The site addressed on the FAD assembly factor SdhE, from Neisseriaceae, posed a problem of mixed chemistry. Its helices and an adjoining loop presented a run of arginines, interspersed with aspartates and with exposed phenylalanine, leucine and isoleucine side chains. An antibody Fv covering such a surface had to bury the nonpolar groups while leaving the neighbouring charges either hydrated or suitably paired.

The target sequence was: MSAFDDTAKRRIRFLTRRGLLELDIVLGRFMATEFAHLSDAELAVFVDILDLPDQVFLALVNGKEQPDNPAFLPLLEKIRQA

The starting Fv was: VH: QVQLQESGPGLVKPSETLSLTCTVSGFLDISYLYHWVRQAPGKGLEWLGVILGTDFTHYNTPFTSRLTISVDTSKNQFSLKLSSVTAADTAVYYCARMEDFYFLHWGQGTLVTVSS VL: EIVLTQSPDFQSVTPKEKVTITCRASQSIINSLHWYQQKPDQSPKLLIKHASTLQSGIPSRFSGSGSGTDFTLTINSLEAEDAATYYCQQDYSQTFTFGQGTKLEIK

Folding the sequences together gives this model.
Amino acid sequence: MSAFDDTAKRRIRFLTRRGLLELDIVLGRFMATEFAHLSDAELAVFVDILDLPDQVFLALVNGKEQPDNPAFLPLLEKIRQA
Amino acid sequence: QVQLQESGPGLVKPSETLSLTCTVSGFLDISYLYHWVRQAPGKGLEWLGVILGTDFTHYNTPFTSRLTISVDTSKNQFSLKLSSVTAADTAVYYCARMEDFYFLHWGQGTLVTVSS
Amino acid sequence: EIVLTQSPDFQSVTPKEKVTITCRASQSIINSLHWYQQKPDQSPKLLIKHASTLQSGIPSRFSGSGSGTDFTLTINSLEAEDAATYYCQQDYSQTFTFGQGTKLEIK
């Protein structure tokens, strides 16, 4: 069984609504192209990334900062390249 | 076709808690976003908050200290509690279910008057 | 907070004429804007989703356009039954907001 049911995925879609144009453009593309194909492990990391403050998240997406948790890097690369 | 119906007392005294229930026809699917929206007499629509699943909530900023939204899946209901009400909380209260982040399904609305 | 400002607040209109209502967002919301009709003593009814997509069952005289900050609801040939208050709503942020409403009355 997947750890991420329809409720969990809809919560993730809600949390991608940041109200910050740069983030929302990148997340919008990522959600349209990659989200449906993410594994449960990738979804768990995505939830942790979405818990970051907007300024931290934007800095990670723009490559101005590196994540404290290196497990974030593979998914961050998918988000940056979307 | 999903149908929603608000129920609860139409009169609430100042400083008390306004309590409303929304009954969802057939089956309350917890994978949808369920909302409360209100409309003061002669005024526009005001979004109050949302619940997803049984425990994920997000409330409009003015209401974060007074508002609780909860779900009872066994009754196919979700509920609103608004504490410490004043006359400014007099409004028609709507429950709604969101489809792809727009409000497609609305209850009929119920007027709640806050008065001594 | 994203503020939606509608214009006009009120318009008295003649049947068969074209009517336009505008909604201006305080920041870009791309196309995350939806339009509702509310008749007296009724709940709101969705007309247009995602700025320009007509909801199923809504007459084709209704249309929506715009993106970014400036959005328009158009009624191409007004009918008497279109007398109502119209609201825009954004879903760009986690805190949803509505415009203040535009009331249309028939002359």
């Amino acid at each position: 069984m997947s750890a991420f049911d329809d409720t969990a995925k809809r919560r993730i879609r809600f949390l991608t609504r940041r109200g910050l144009l740069e983030l929302d453009i990148v997340l919008g593309r990522f959600m349209a192209t990659e989200f449906a194909h993410l594994s449960d492990a990738e979804l768990a990391v995505f939830v942790d990334i979405l818990d970051l403050p907007d300024q931290v998240f934007l800095a990670l997406v723009n490559g101005k900062e590196q994540p404290d948790n290196p497990a974030f890097l593979p998914l961050l690369e998918k988000i940056r390249q979307a | 076709q999903v149908q929603l119906q608000e129920s609860g007392p139409g009169l609430v005294k100042p400083s008390e808690t306004l309590s409303l229930t929304c009954t969802v026809s057939g089956f309350l699917d917890i994978s949808y976003l369920y909302h409360w929206v209100r409309q003061a007499p002669g005024k526009g629509l005001e979004w109050l908050g949302v619940i997803l699943g049984t425990d994920f909530t997000h409330y409009n900023t003015p209401f974060t200290s007074r508002l609780t939204i909860s779900v009872d899946t066994s009754k196919n209901q979700f509920s609103l509690k608004l504490s410490s009400v004043t006359a400014a909380d007099t409004a028609v209260y709507y429950c709604a279910r969101m489809e792809d982040f727009y409000f497609l399904h609305w209850g009929q609305g119920t007027l709640v008057t806050v008065s001594s | 907070e994203i503020v939606l400002t509608q214009s006009p607040d009120f318009q008295s209109v003649t049947p068969k004429e074209k009517v336009t209502i505008t909604c201006r967002a305080s920041q870009s919301i791309i196309n995350s804007l939806h339009w509702y009709q509310q008749k007296p003593d009724q709940s709101p009814k969705l007309l247009i989703k995602h700025a320009s997509t007509l909801q199923s069952g809504i007459p084709s005289r209704f249309s929506g356009s715009g993106s970014g900050t400036d959005f328009t609801l158009t009624i191409n040939s007004l009918e008497a039954e279109d007398a109502a208050t119209y609201y825009c709503q954004q879903d760009y942020s986690q805190t949803f907001t509505f415009g203040q409403g535009t009331k249309l009355e028939i002359k």

All structures and outcomes reported here were computed from a model and, though plausible, have not been verified by experiment. Binder residues carry the prefix H: or L: for the heavy or light chain, and target residues carry none. Numbering runs sequentially along each chain and follows no antibody convention. Each trial made one change to the working design, meaning the best variant up to that point, and was judged against it.

## Trial 1: H:L52→P

The H:L52→P change was predicted to compromise affinity for the target severely. In the starting design, this CDR-H2 leucine lay against T7, R10 and R11 on a target helix, whereas the proline variant could not be placed on the target with confidence. Leucine can cover the hydrocarbon stems of arginines, and proline, which is shorter and constrains the backbone, probably could not do the same. The leucine was retained.

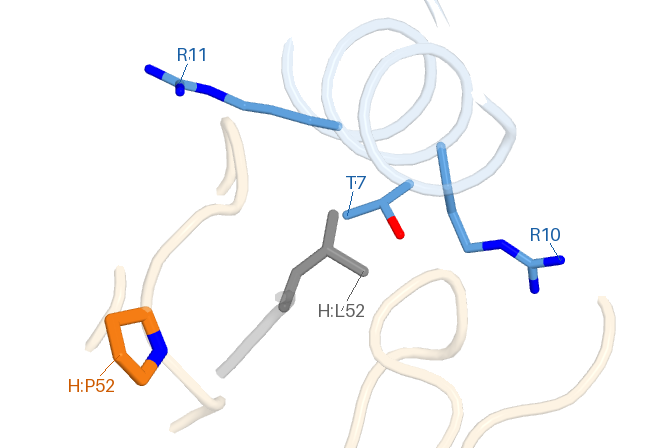
H:L52→P is laid onto the earlier design's pose, with the old side chain in gray, the new one in orange and target residues T7, R10 and R11 in blue. These views use one predicted model apiece and draw its polar contacts as dashes; only those that persist from model to model count as bonds in the text.

## Trial 2: H:L52→T

Predicted affinity after H:L52→T stood far below that of the working design. Again, no reliable binding arrangement emerged once the leucine next to T7, R10 and R11 was removed. Threonine does not share the backbone constraint of proline, so the two results together suggested that the missing feature was the nonpolar reach of leucine. The working design was unchanged.

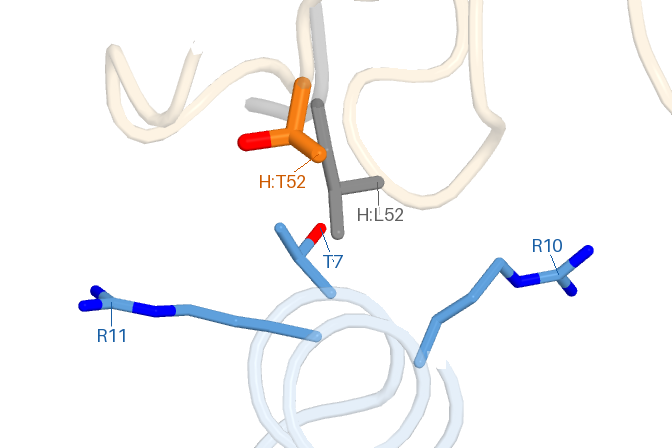
H:L52→T is superimposed on the earlier design's pose beside target residues T7, R10 and R11.

## Trial 3: L:Q27→H

With L:Q27→H, affinity for the target was expected to stay about the same. The CDR-L1 glutamine had formed a hydrogen bond to the backbone of G19 in the target loop, and histidine made no persistent contact in its place. That bond apparently contributed little, as is common when water can satisfy the same groups. The change was not adopted.

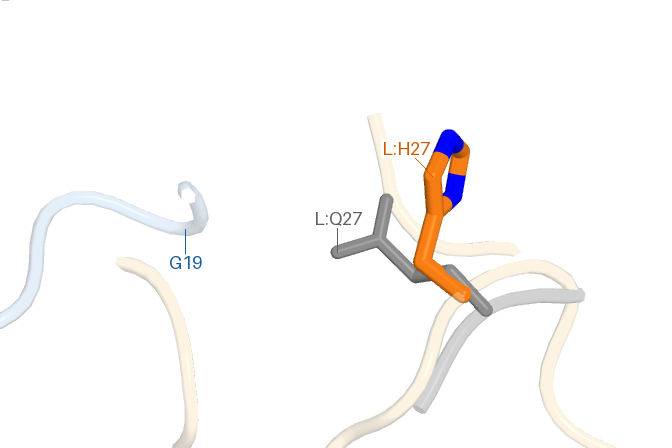
L:Q27→H is shown with target residue G19.

## Trial 4: L:S32→R

The L:S32→R change boosted predicted affinity for the target. The CDR-L1 serine had only grazed R17, and the arginine brought its own positive charge close to that target residue. Like charges would ordinarily repel, so the contacts did not explain the gain. L:R32 was carried forward into the working design.

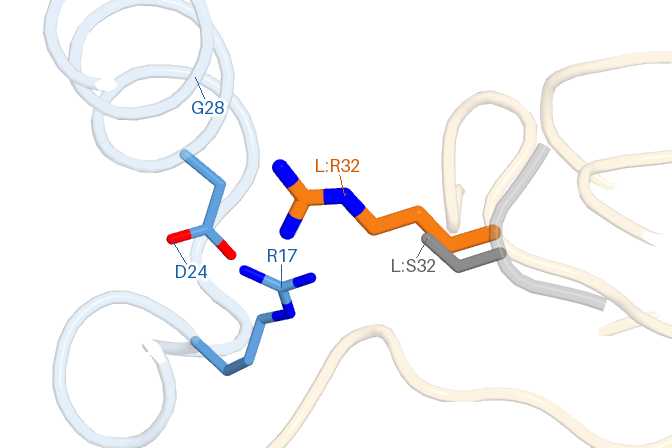
L:S32→R is shown with target residues R17, D24 and G28.

## Trial 5: H:S31→L

Computed affinity after H:S31→L fell below that of the working design. The CDR-H1 serine had rested against D6 and T7 while its backbone formed a hydrogen bond to R10. Leucine preserved that bond and the contact with D6, but no longer reached T7. Elsewhere, H:L33 parted from R10, H:L52 parted from T7, and L:Y92 lost its hydrogen bond to D24. These scattered losses suggested that a larger side chain beside this polar stretch of helix shifted the seating of the Fv. The serine was kept.

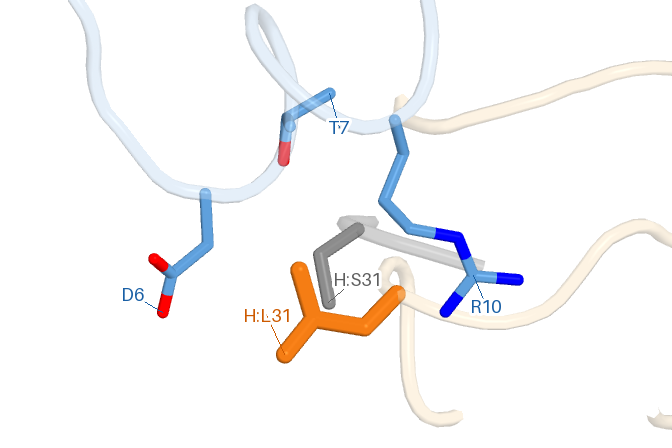
H:S31→L appears beside target residues D6, T7 and R10.

## Trial 6: H:F101→L

Following H:F101→L, affinity was expected to remain roughly where it was. The CDR-H3 phenylalanine had touched R13, F14 and R17, while leucine met only R17. H:Y32 came against R10, L:I30 reached I25, and L:Q94 gained a hydrogen bond between its backbone and that of R17. Against this, H:L33 lost contact with R10 and L:Y92 lost its hydrogen bond to D24. Gains and losses may have cancelled, and the aromatic ring appeared dispensable, but leucine was not taken up.

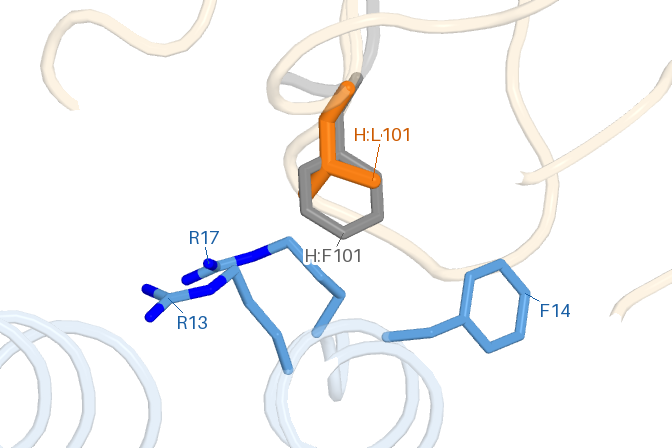
H:F101→L is shown with target residues R13, F14 and R17.

## Trial 7: H:F101→A

The H:F101→A change was predicted to strengthen affinity for the target. Alanine gave up the ring's packing against R13, F14 and R17, retaining only a marginal contact with R17. The backbone of the adjacent H:D100, however, now formed a hydrogen bond to R17. A very small side chain plausibly let the target arginine approach the CDR-H3 main chain, which leucine may still have been too large to allow. H:A101 joined L:R32 in the working design.

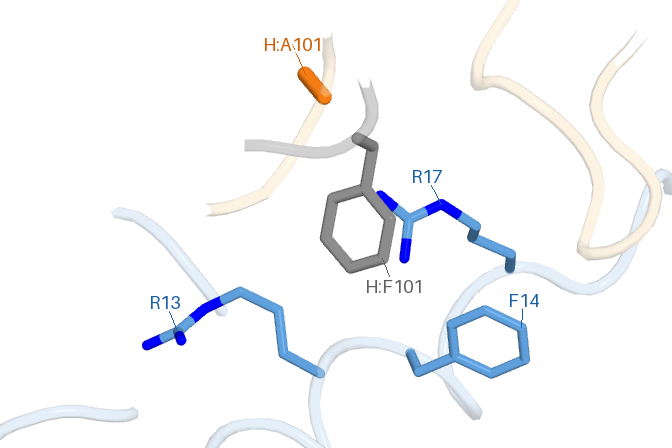
H:F101→A is drawn among target residues R13, F14 and R17.

## Trial 8: H:S31→R

Modelled affinity after H:S31→R stood far below that of the working design. The serine had been touching D6 and bonding to R10 through its backbone, and the arginine variant yielded no dependable placement on the target. Although arginine could in principle pair with D6, it would also bring bulk and positive charge close to R10. Taken with the leucine result, this pointed to limited room at the position, perhaps compounded by repulsion. The serine again remained.

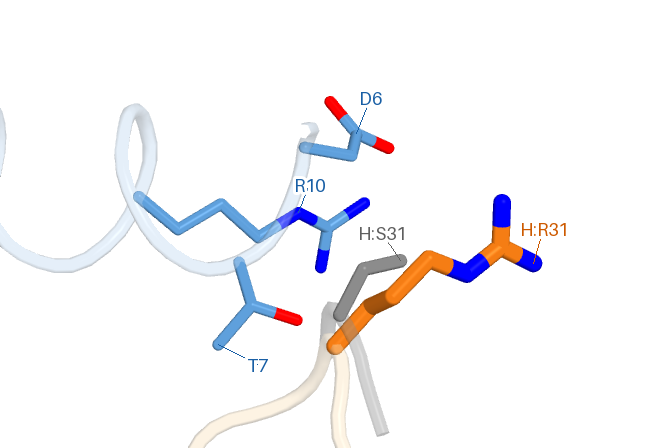
H:S31→R is shown with target residues D6, T7 and R10.

## Trial 9: L:Y92→S

With L:Y92→S, affinity for the target was expected to increase. The CDR-L3 tyrosine had lain against G19 and D24, with hydrogen bonds to D24 and to the backbone of L21. Serine merely skirted R17, R18, G19 and D24. In exchange, L:I30 settled against D24, and L:R32 formed a hydrogen bond to the D24 backbone and ceased to sit near the positive charge of R17. The tyrosine, despite its own interactions, may therefore have obstructed a better arrangement of CDR-L1. L:S92 was carried forward.

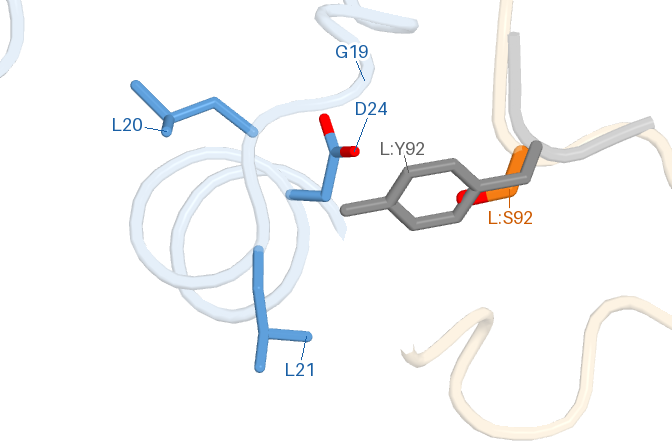
L:Y92→S appears with target residues G19, L20, L21 and D24.

## Trial 10: H:F56→L

The H:F56→L change sharply reduced predicted affinity. This CDR-H2 phenylalanine had spanned R11, F14 and L15, whereas leucine stayed against R11 and F14 but fell short of L15. The contacts of H:L52 with T7 and of L:I30 with D24 also disappeared. Hydrophobic character alone seemed insufficient here, and the broad, flat ring was probably needed to cover the nonpolar face of the helix. The phenylalanine was retained.

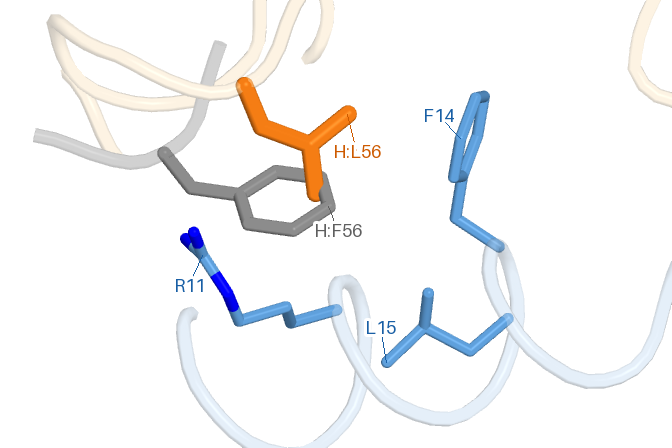
H:F56→L is shown beside target residues R11, F14 and L15.

## Trial 11: H:V50→L

Predicted affinity after H:V50→L stood about level with that of the working design. Valine and leucine both rested against F14 from this CDR-H2 position, and the extra carbon brought no new partner. Either aliphatic side chain appeared adequate beside the target ring, and the working design kept valine.

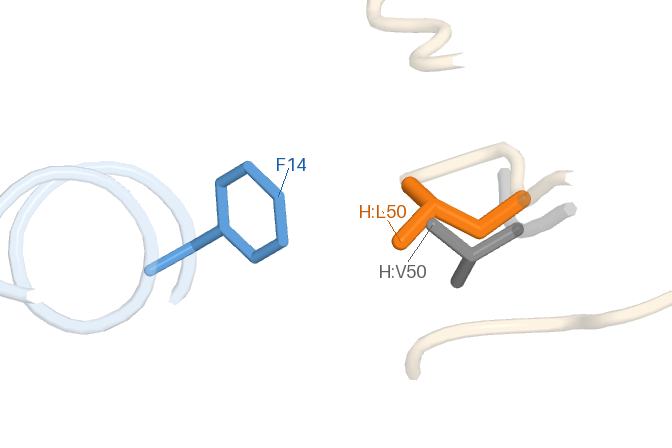
H:V50→L is shown with target residue F14.

## Trial 12: L:D91→W

Following L:D91→W, affinity was expected to decrease. The CDR-L3 aspartate had held R17 through a salt bridge and a hydrogen bond from its backbone. Tryptophan kept the backbone bond and lay against F14 and R17, but could not supply the charge. The hydrogen bonds from the H:D100 backbone to R17, from L:Q94 to the R17 backbone and from L:R32 to the D24 backbone were lost, and L:R32 came up against the like-charged R17. Added nonpolar surface apparently did not compensate for disrupting the polar network around this arginine. The aspartate stayed.

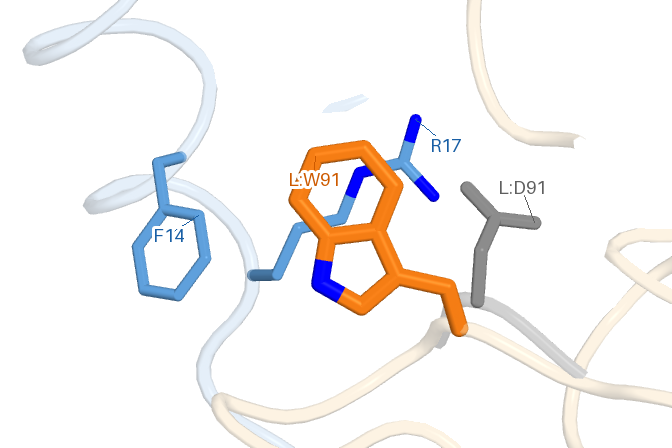
L:D91→W is drawn with target residues F14 and R17.

## Trial 13: L:R32→N

The L:R32→N change was predicted to leave affinity essentially intact. The arginine's hydrogen bond to the D24 backbone disappeared, and asparagine found no lasting partner on the target. Thus, although arginine had earlier outperformed serine, neither its charge nor this bond seemed essential in a design that now carried H:A101 and L:S92. As asparagine offered no clear advantage, arginine was kept.

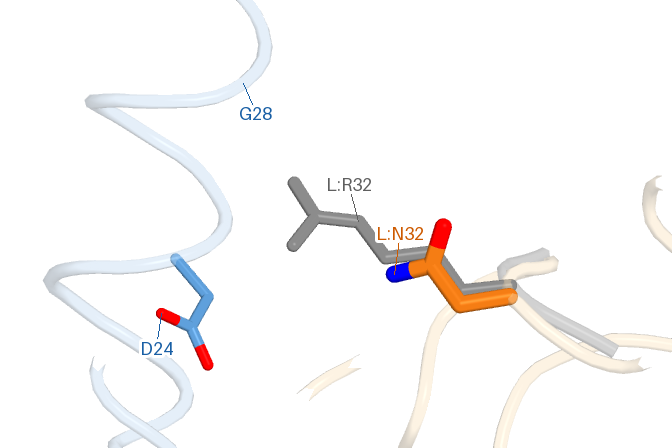
L:R32→N is shown with target residues D24 and G28.

## Trial 14: L:S92→E

Computed affinity after L:S92→E lay below that of the working design. Where serine had only brushed the target loop and D24, glutamate pressed against D24 and placed one carboxylate near another. A new salt bridge between H:D100 and R17 did not make up the difference. Repulsion was the likeliest cause, and the earlier result with tyrosine suggested that added bulk might also have been unwelcome. The serine was retained.

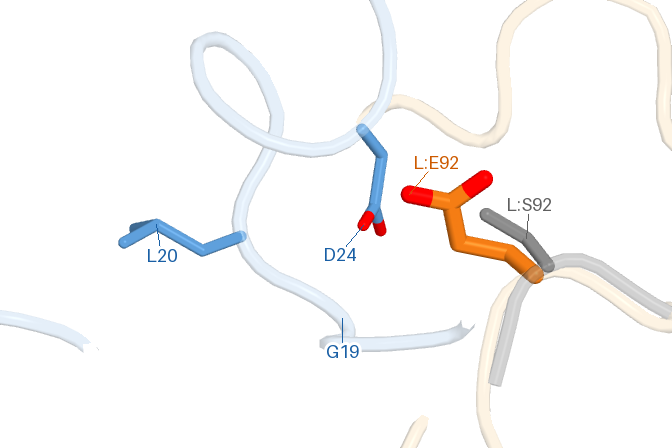
L:S92→E appears beside target residues G19, L20 and D24.

## Trial 15: H:E99→Y

With H:E99→Y, affinity was expected to hold roughly steady. The CDR-H3 glutamate had engaged R10 through its backbone, and tyrosine preserved that hydrogen bond while adding packing and a side-chain hydrogen bond to the same arginine. H:D100 also gained a salt bridge to R17. However, H:L33 lost contact with R10, and L:R32 left the D24 backbone for the vicinity of the positively charged R17. The local gains seemed to be offset elsewhere, and the change was set aside.

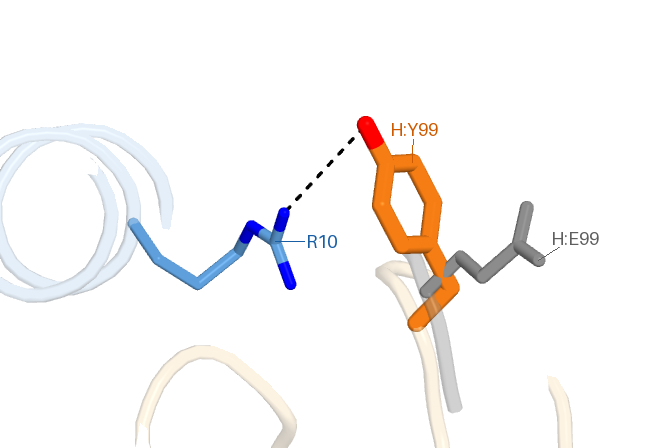
H:E99→Y is shown with target residue R10.

## Trial 16: L:S93→D

The L:S93→D change made little difference to predicted affinity. Serine and aspartate alike made only glancing contact with R17 and G19 from this CDR-L3 position. H:D100 gained a salt bridge to R17, while L:Q94 no longer lay against it. The new carboxylate formed no salt bridge of its own, which may explain why extra negative charge brought no benefit near an arginine-rich surface. The working design kept serine.

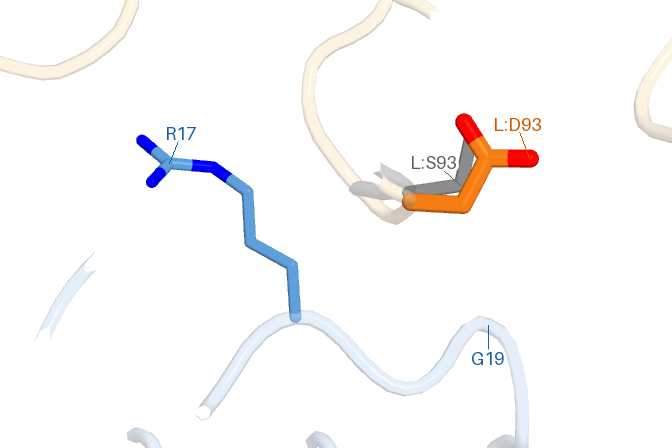
L:S93→D is drawn beside target residues R17 and G19.

## The final design and the preferences of the site

The best design of the series combined L:S32→R + H:F101→A + L:Y92→S. Its predicted affinity stood far above that of the starting Fv, although its interface was modelled with only moderate confidence.

Its sequence was: VH: QVQLQESGPGLVKPSETLSLTCTVSGFLDISYLYHWVRQAPGKGLEWLGVILGTDFTHYNTPFTSRLTISVDTSKNQFSLKLSSVTAADTAVYYCARMEDAYFLHWGQGTLVTVSS VL: EIVLTQSPDFQSVTPKEKVTITCRASQSIINRLHWYQQKPDQSPKLLIKHASTLQSGIPSRFSGSGSGTDFTLTINSLEAEDAATYYCQQDSSQTFTFGQGTKLEIK

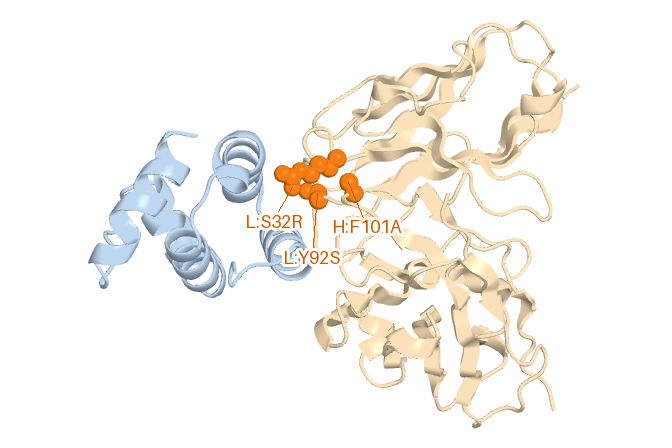
The whole final complex is shown with the target in pale blue, the binder in pale orange and the side chains that differ from the start as orange spheres.

Along the target helix from D6 to L15, the predictions favored closely fitted nonpolar side chains from CDR-H2: leucine at H:52 against T7, R10 and R11, and phenylalanine at H:56 across R11, F14 and L15. Either valine or leucine served at H:50. At the target loop they favored aspartate at L:91 as the counter-charge to R17, within a network that included H:D100 and L:Q94. Those two residues were never varied, nor were other contact residues such as H:H58 and L:F96 beside F14 or L:I30 beside L21 and I25, so their individual importance remained untested.

Around these anchors, the predictions favored small side chains, namely serine at H:31, alanine at H:101 and serine at L:92, probably because they left room for neighbouring groups to engage. Arginine was preferred to serine at L:32, though asparagine later did about as well, and the changes tried at L:27, L:93 and H:99 mattered little. The modelled outcomes argued against shrinking H:L52 or H:F56, trading the L:D91 salt bridge for aromatic bulk, placing a large or positive side chain at H:31, and bringing a negative charge up to D24 from L:92.